User: The target is bacterial large ribosomal subunit protein uL24.

Target sequence: MKKIRKGDKVKVIAGNDRGREGDVMRVYPNIERIIVKGVGIITRHQRPTQRQREGGIIEREGTIPLSNVLLICPECDRPTRVGFTVLETGEKLRLCKQCGQSFD

Starting nanobody: QVQLVESGGGLVQAGGSLRLSCVVSGSTDRVVLMGWYRQAPGKQRELVAAITLSGTAYYVDSVKGRFTISKDNAKKTVYLQMNSLKPEDTADYFCNLRRYIGGFRDVWGQGTQVTVSS

Expert: All structures and binding changes here are computed by a model that scores predicted interfaces, and none is measured.

User: The first candidate is L33T/R98Y. The binder's Leu33 rests against target Leu87 and Leu93, and its Arg98 hydrogen-bonds to target Thr85. What happens?

Expert: It is a large predicted loss, so the starting design remains the reference. No reliable pose emerges. Threonine may cover the leucines poorly, and tyrosine may miss the hydrogen bond, but the two effects cannot be separated.

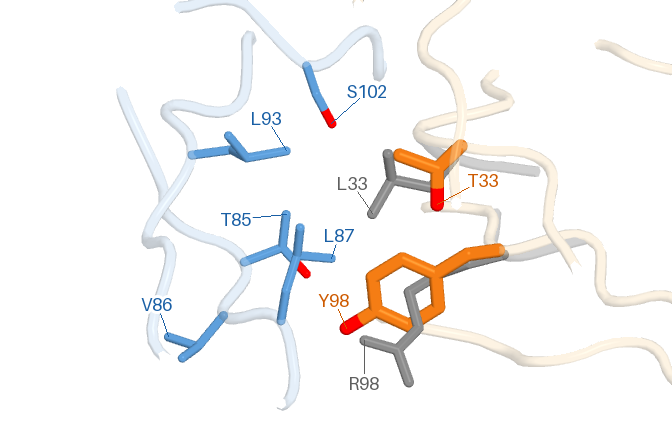
L33T/R98Y is laid onto the reference pose near target Thr85, Leu87 and Leu93, with old side chains gray, new ones orange and target residues blue. These views use one predicted model apiece and draw its polar contacts as dashes; only those that persist from model to model count as bonds in the text.

User: What about R30G? In CDR1, the binder's Arg30 hydrogen-bonds to the backbone of target Lys97 and Gln98 and lies against Cys99.

Expert: This candidate ranks far worse, and its placement on the target is uncertain. Glycine has no side chain to reach that loop, so the mutation probably removes an anchor.

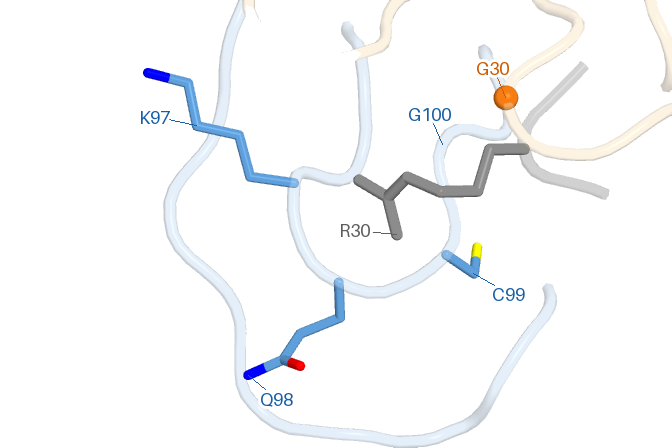
R30G is shown beside target Lys97, Gln98 and Cys99.

User: And R30E, which puts a long acidic side chain at the same backbone contact?

Expert: It is also far inferior by the score, with no dependable pose. Arginine can donate hydrogen bonds to backbone carbonyls, whereas charged glutamate cannot, which suggests that length and polarity alone are insufficient.

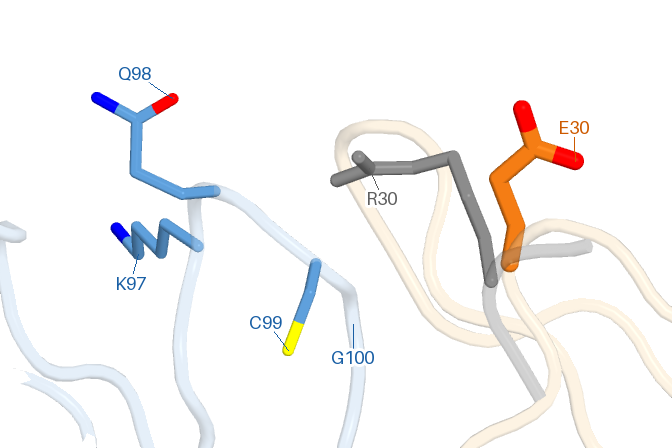
R30E is overlaid on the reference pose by target Lys97, Gln98 and Cys99.

User: In CDR2, the binder's Leu53 sits against target Gln101. How does L53P fare?

Expert: The mutation is predicted to be damaging. The bound arrangement is unresolved, so contacts cannot explain the result, though proline's restricted backbone might distort the loop.

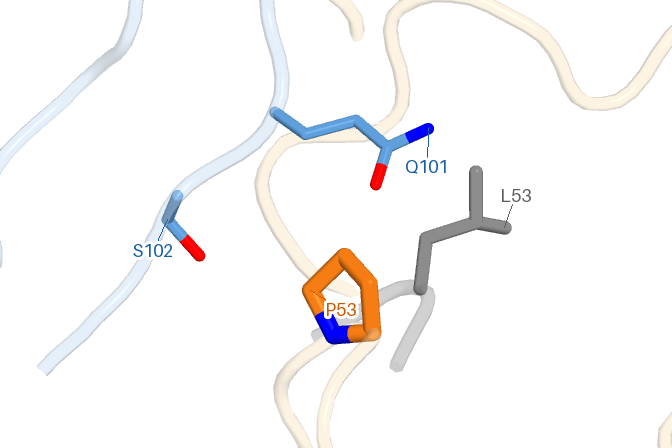
L53P appears with target Gln101 and Ser102.

User: Y58N/Y100Q changes two binder tyrosines. Tyr58 in CDR2 lies across target Leu87, Glu91 and Leu93, and Tyr100 in CDR3 meets target Leu95. What is the result?

Expert: The candidate is a much poorer predicted binder and cannot be placed with confidence. Smaller polar amides probably make poor substitutes for aromatic rings against leucines, although either mutation could dominate the loss.

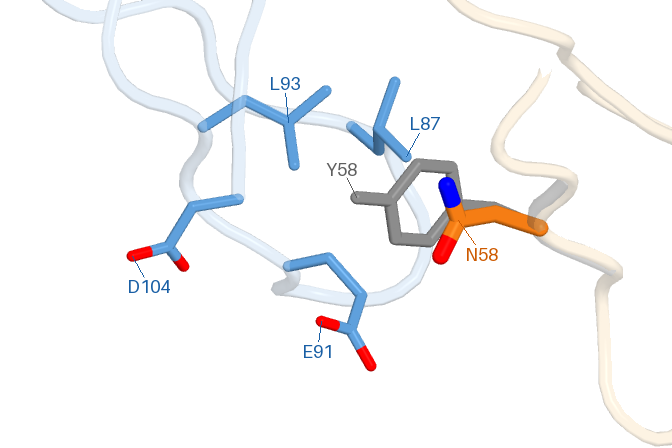
Y58N is laid onto the reference pose near target Leu87, Glu91 and Leu93.

User: The binder's Val31, in CDR1, only grazes target Gly100 and Gln101. What does V31I do?

Expert: It brings a predicted gain, and this candidate becomes the reference. Ile31 keeps those faint contacts and also brushes target Ser102. The extra methyl group may improve the local fit, but such light contact does not really explain the gain.

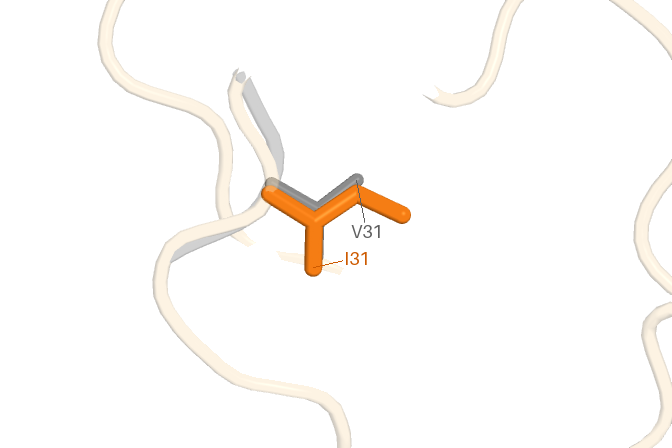
V31I is shown with no target residue near enough to be drawn.

User: With Ile31 carried forward, how does L53V compare? It shortens the binder leucine that touches target Gln101.

Expert: It is predicted to be tolerated, ranking about the same, and the reference keeps Leu53. Val53 still rests against target Gln101. That contact apparently does not need leucine's full length, so proline's problem may have been backbone shape.

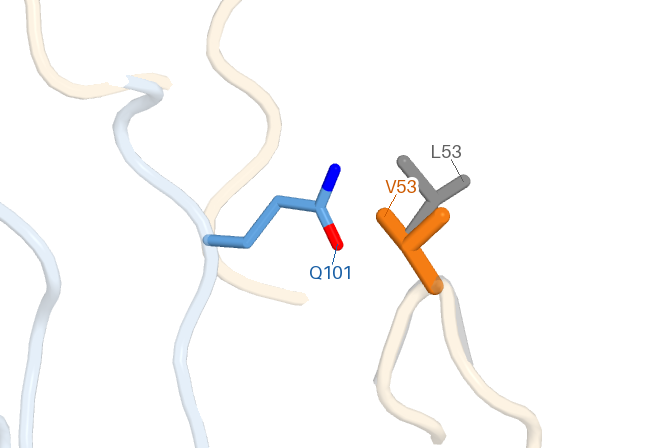
L53V is pictured next to target Gln101.

User: What does R30G do in this reference, where the binder's Arg30 still engages target Lys97, Gln98 and Cys99?

Expert: Again the predicted loss is large, and no trustworthy pose results. The neighboring Ile31 does not seem to compensate for the missing arginine.

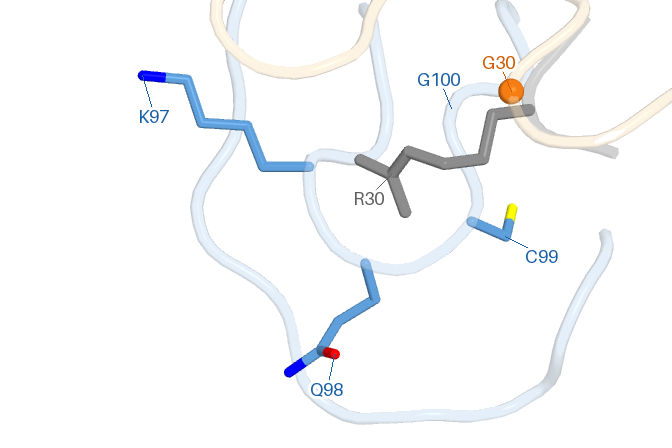
R30G is superimposed on the reference pose beside target Lys97, Gln98 and Cys99.

User: Consider I31G/T52I. The binder's Ile31 lightly touches target Gly100, Gln101 and Ser102, while its Thr52, in CDR2, skims target Leu93 and Ser102. How does it rank?

Expert: It ranks worse, so neither mutation is kept. Gly31 makes a backbone hydrogen bond to target Gln101, and Ile52 settles against target Ser102, but the binder's Leu33 loses contact with target Leu93. Glycine may loosen CDR1, though this pair does not isolate its effect.

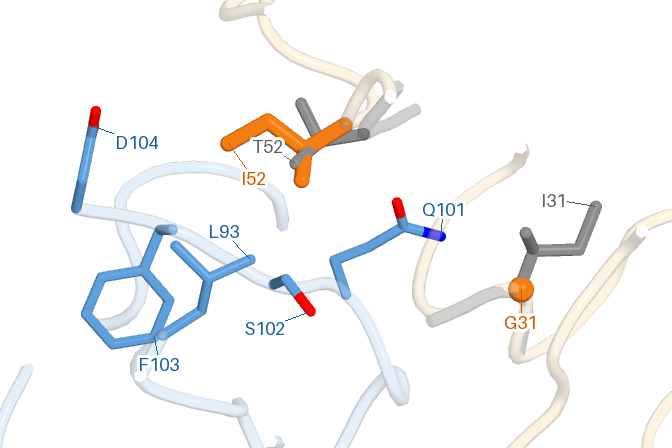
I31G/T52I is shown among target Leu93, Gln101 and Ser102.

User: What about L53E/Y58V? These CDR2 mutations replace the leucine against target Gln101 and the tyrosine over target Leu87, Glu91 and Leu93.

Expert: The pair is inferior by the score, and its pose is uncertain. Valine probably cannot span the surface that the ring covers, and glutamate may bring an unfavorable charge. Either could be responsible.

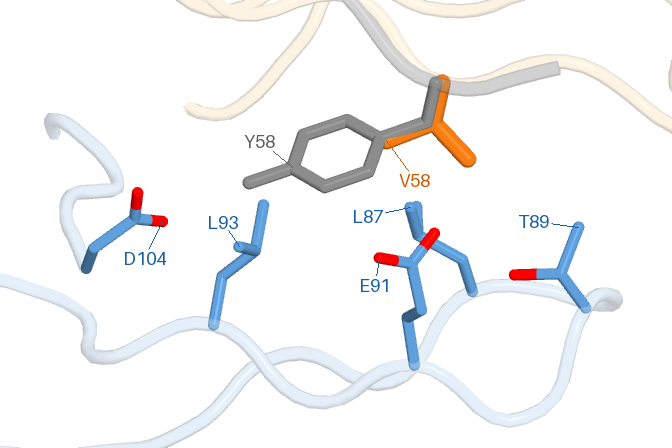
Y58V appears near target Leu87, Glu91 and Leu93.

User: S54A/T56K also lies in CDR2. The binder's Ser54 just reaches target Glu75, and its Thr56 has no consistent partner. What is predicted?

Expert: This is a better predicted binder, and both mutations join V31I in the reference. Ala54 stays in faint contact with target Glu75, while Lys56 now brushes target Asp104. A positive charge near these acidic residues plausibly helps, but the alanine may contribute too.

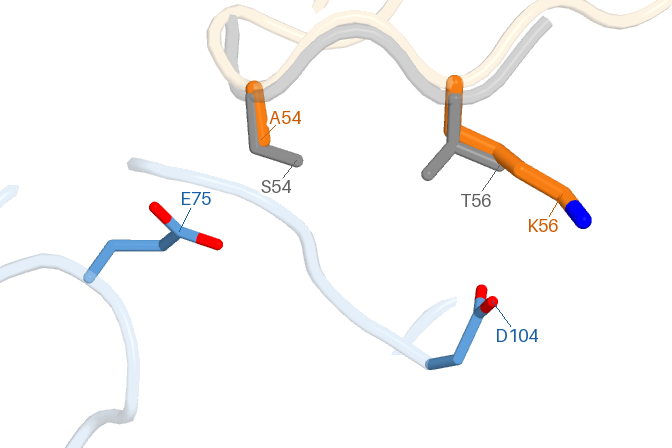
S54A/T56K is drawn with target Glu75 and Asp104.

User: How does R30Q/Y100M do? It replaces the binder's Arg30, on the target loop from Lys97 to Cys99, and its Tyr100, against target Leu95.

Expert: It ranks far below the reference, with no convincing bound arrangement. Glutamine can donate hydrogen bonds but lacks arginine's reach and charge, while methionine is hydrophobic but lacks a flat ring. Either difference could matter.

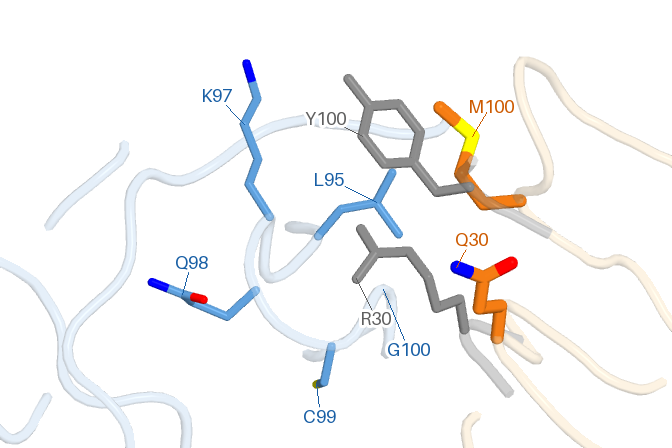
R30Q/Y100M is shown by target Leu95, Lys97, Gln98 and Cys99.

User: And R30D alone, replacing the binder arginine that bonds to the backbone of target Lys97 and Gln98?

Expert: The mutation is predicted to be severely damaging, and the pose is unresolved. Aspartate is short and negative, so, like glutamate, it probably makes a poor partner for backbone carbonyls.

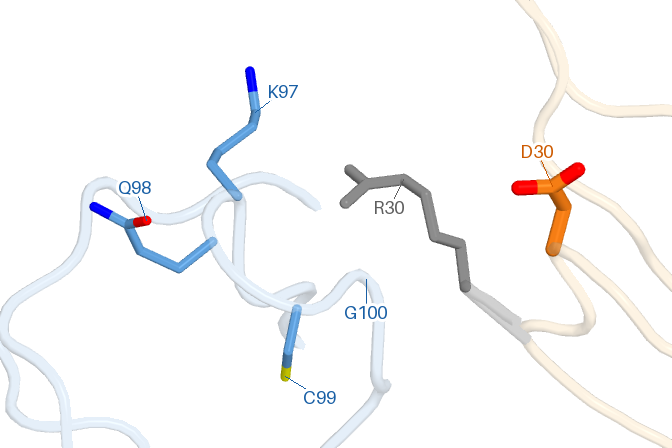
R30D is pictured alongside target Lys97, Gln98 and Cys99.

User: What happens with T52I/F104Q? The binder's Thr52 grazes target Leu93 and Ser102, and its Phe104, in CDR3, lies against target Thr85 and Leu95.

Expert: The candidate is superior by the score and becomes the reference. Ile52 rests against target Ser102. Gln104 keeps the packing of the old ring and adds hydrogen bonds to target Thr85 and the backbone of target Phe84. Elsewhere, the binder's Arg98 regains its starting hydrogen bond to Thr85, and its Tyr100 reaches target Lys97.

Glutamine may suit this partly polar strand surface because it can both pack and hydrogen-bond. Still, neither mutation is tested alone, and T52I also appears in the poorer candidate with I31G, so the credit stays with the pair.

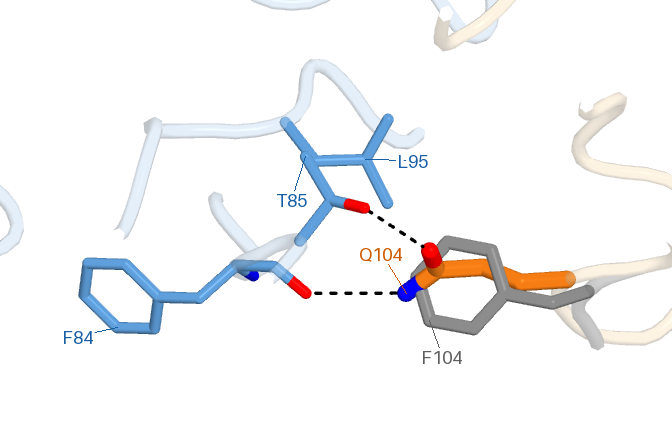
F104Q is shown with target Phe84, Thr85 and Leu95.

User: How about R30G/V32A in CDR1? The binder's Arg30 holds the target loop from Lys97 to Cys99. Its Val32 contacts target Thr85 and Leu95 and makes a backbone hydrogen bond to target Ser102.

Expert: It is a predicted loss, and the reference stands. Gly30 and Ala32 form backbone-to-backbone hydrogen bonds with target Cys99 and Gly100, respectively. The Ser102 bond persists, but the valine's packing disappears.

Other contacts shift as well. Target Glu88 gains a hydrogen bond from binder Tyr37 and a salt bridge from binder Arg98, but loses its backbone bond with binder Leu47. The binder's Tyr100 meets target Gly100, while its Gln104 gives up the Phe84 bond and Thr85 packing. The smaller residues may let the binder settle differently, with new contacts that fail to offset those lost.

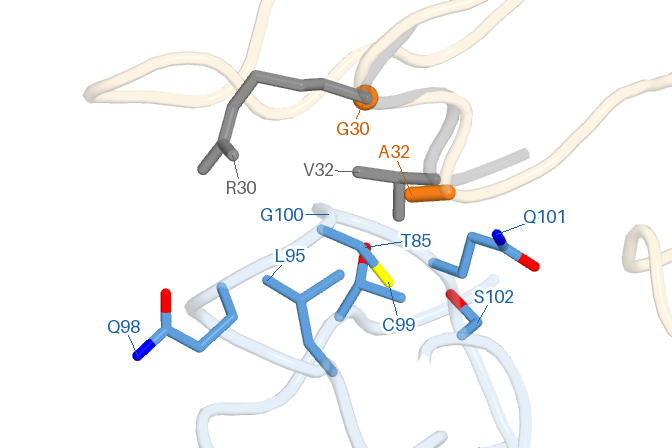
R30G/V32A appears among target Thr85, Leu95, Cys99, Gly100 and Ser102.

User: The binder's Tyr100 rests on target Leu95 and Lys97 in the reference. What does Y100N do?

Expert: It makes a far poorer predicted binder. Asn100 only skims target Leu95 and Gly100. Although the binder's Arg30 gains contact with Gly100, its Arg98 loses the bond to target Thr85, and its Gln104 no longer lies against Thr85 or Leu95. The ring therefore seems both to cover Leu95 and to support neighboring CDR3 contacts.

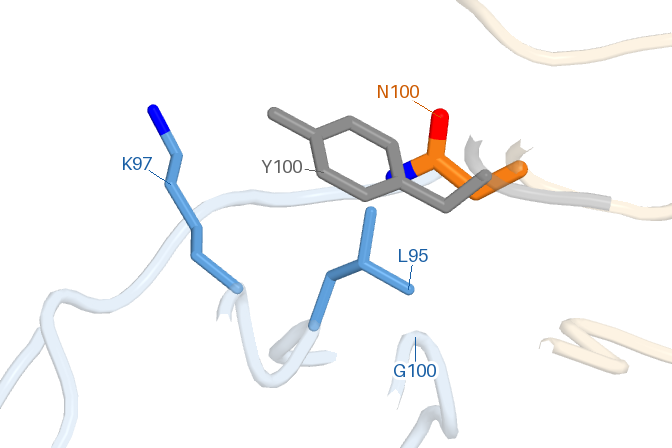
Y100N is drawn near target Leu95, Lys97 and Gly100.

User: Which design ranks best overall?

Expert: The candidate carrying V31I/T52I/S54A/T56K/F104Q does. It ranks far better than the start, and its predicted interface is moderately confident.

Its sequence: QVQLVESGGGLVQAGGSLRLSCVVSGSTDRIVLMGWYRQAPGKQRELVAAIILAGKAYYVDSVKGRFTISKDNAKKTVYLQMNSLKPEDTADYFCNLRRYIGGQRDVWGQGTQVTVSS

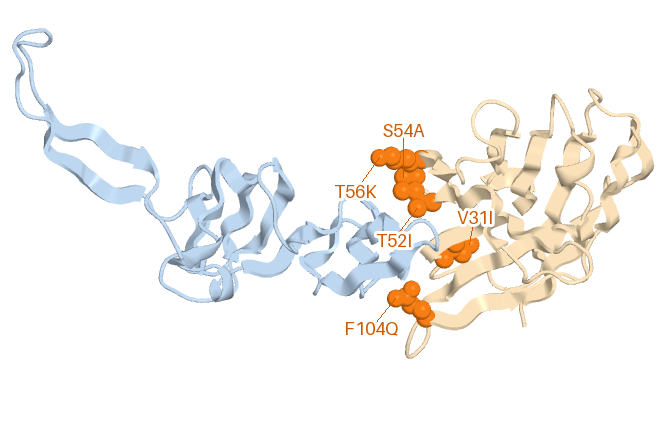
The whole final complex shows the target in pale blue and the binder in pale orange, with side chains that differ from the start as orange spheres.

User: What does this target want from a binder?

Expert: The predictions favor hydrophobic cover for the target's strand leucines. Binder Val32 and Tyr100 cover Leu95, Leu33 and Tyr58 cover Leu87, and Tyr58 also reaches Leu93. The evidence is clearest for Tyr100, since the others change only in pairs.

Around that patch, they favor well-placed hydrogen bonds, especially from binder Arg30 to the backbone of target Lys97 and Gln98. Binder Arg98 and Gln104 engage target Thr85, Gln104 also reaches the Phe84 backbone, and framework Leu47 makes a backbone bond to target Glu88. In the best design, binder Lys56 forms a salt bridge with target Asp104, isoleucines occupy binder positions 31 and 52, and alanine occupies 54. Leucine and valine rank alike at binder position 53.

In the binder, the predictions argue against glycine or acidic residues at 30, proline at 53, and trading the tyrosines at 58 and 100 for smaller, nonaromatic side chains.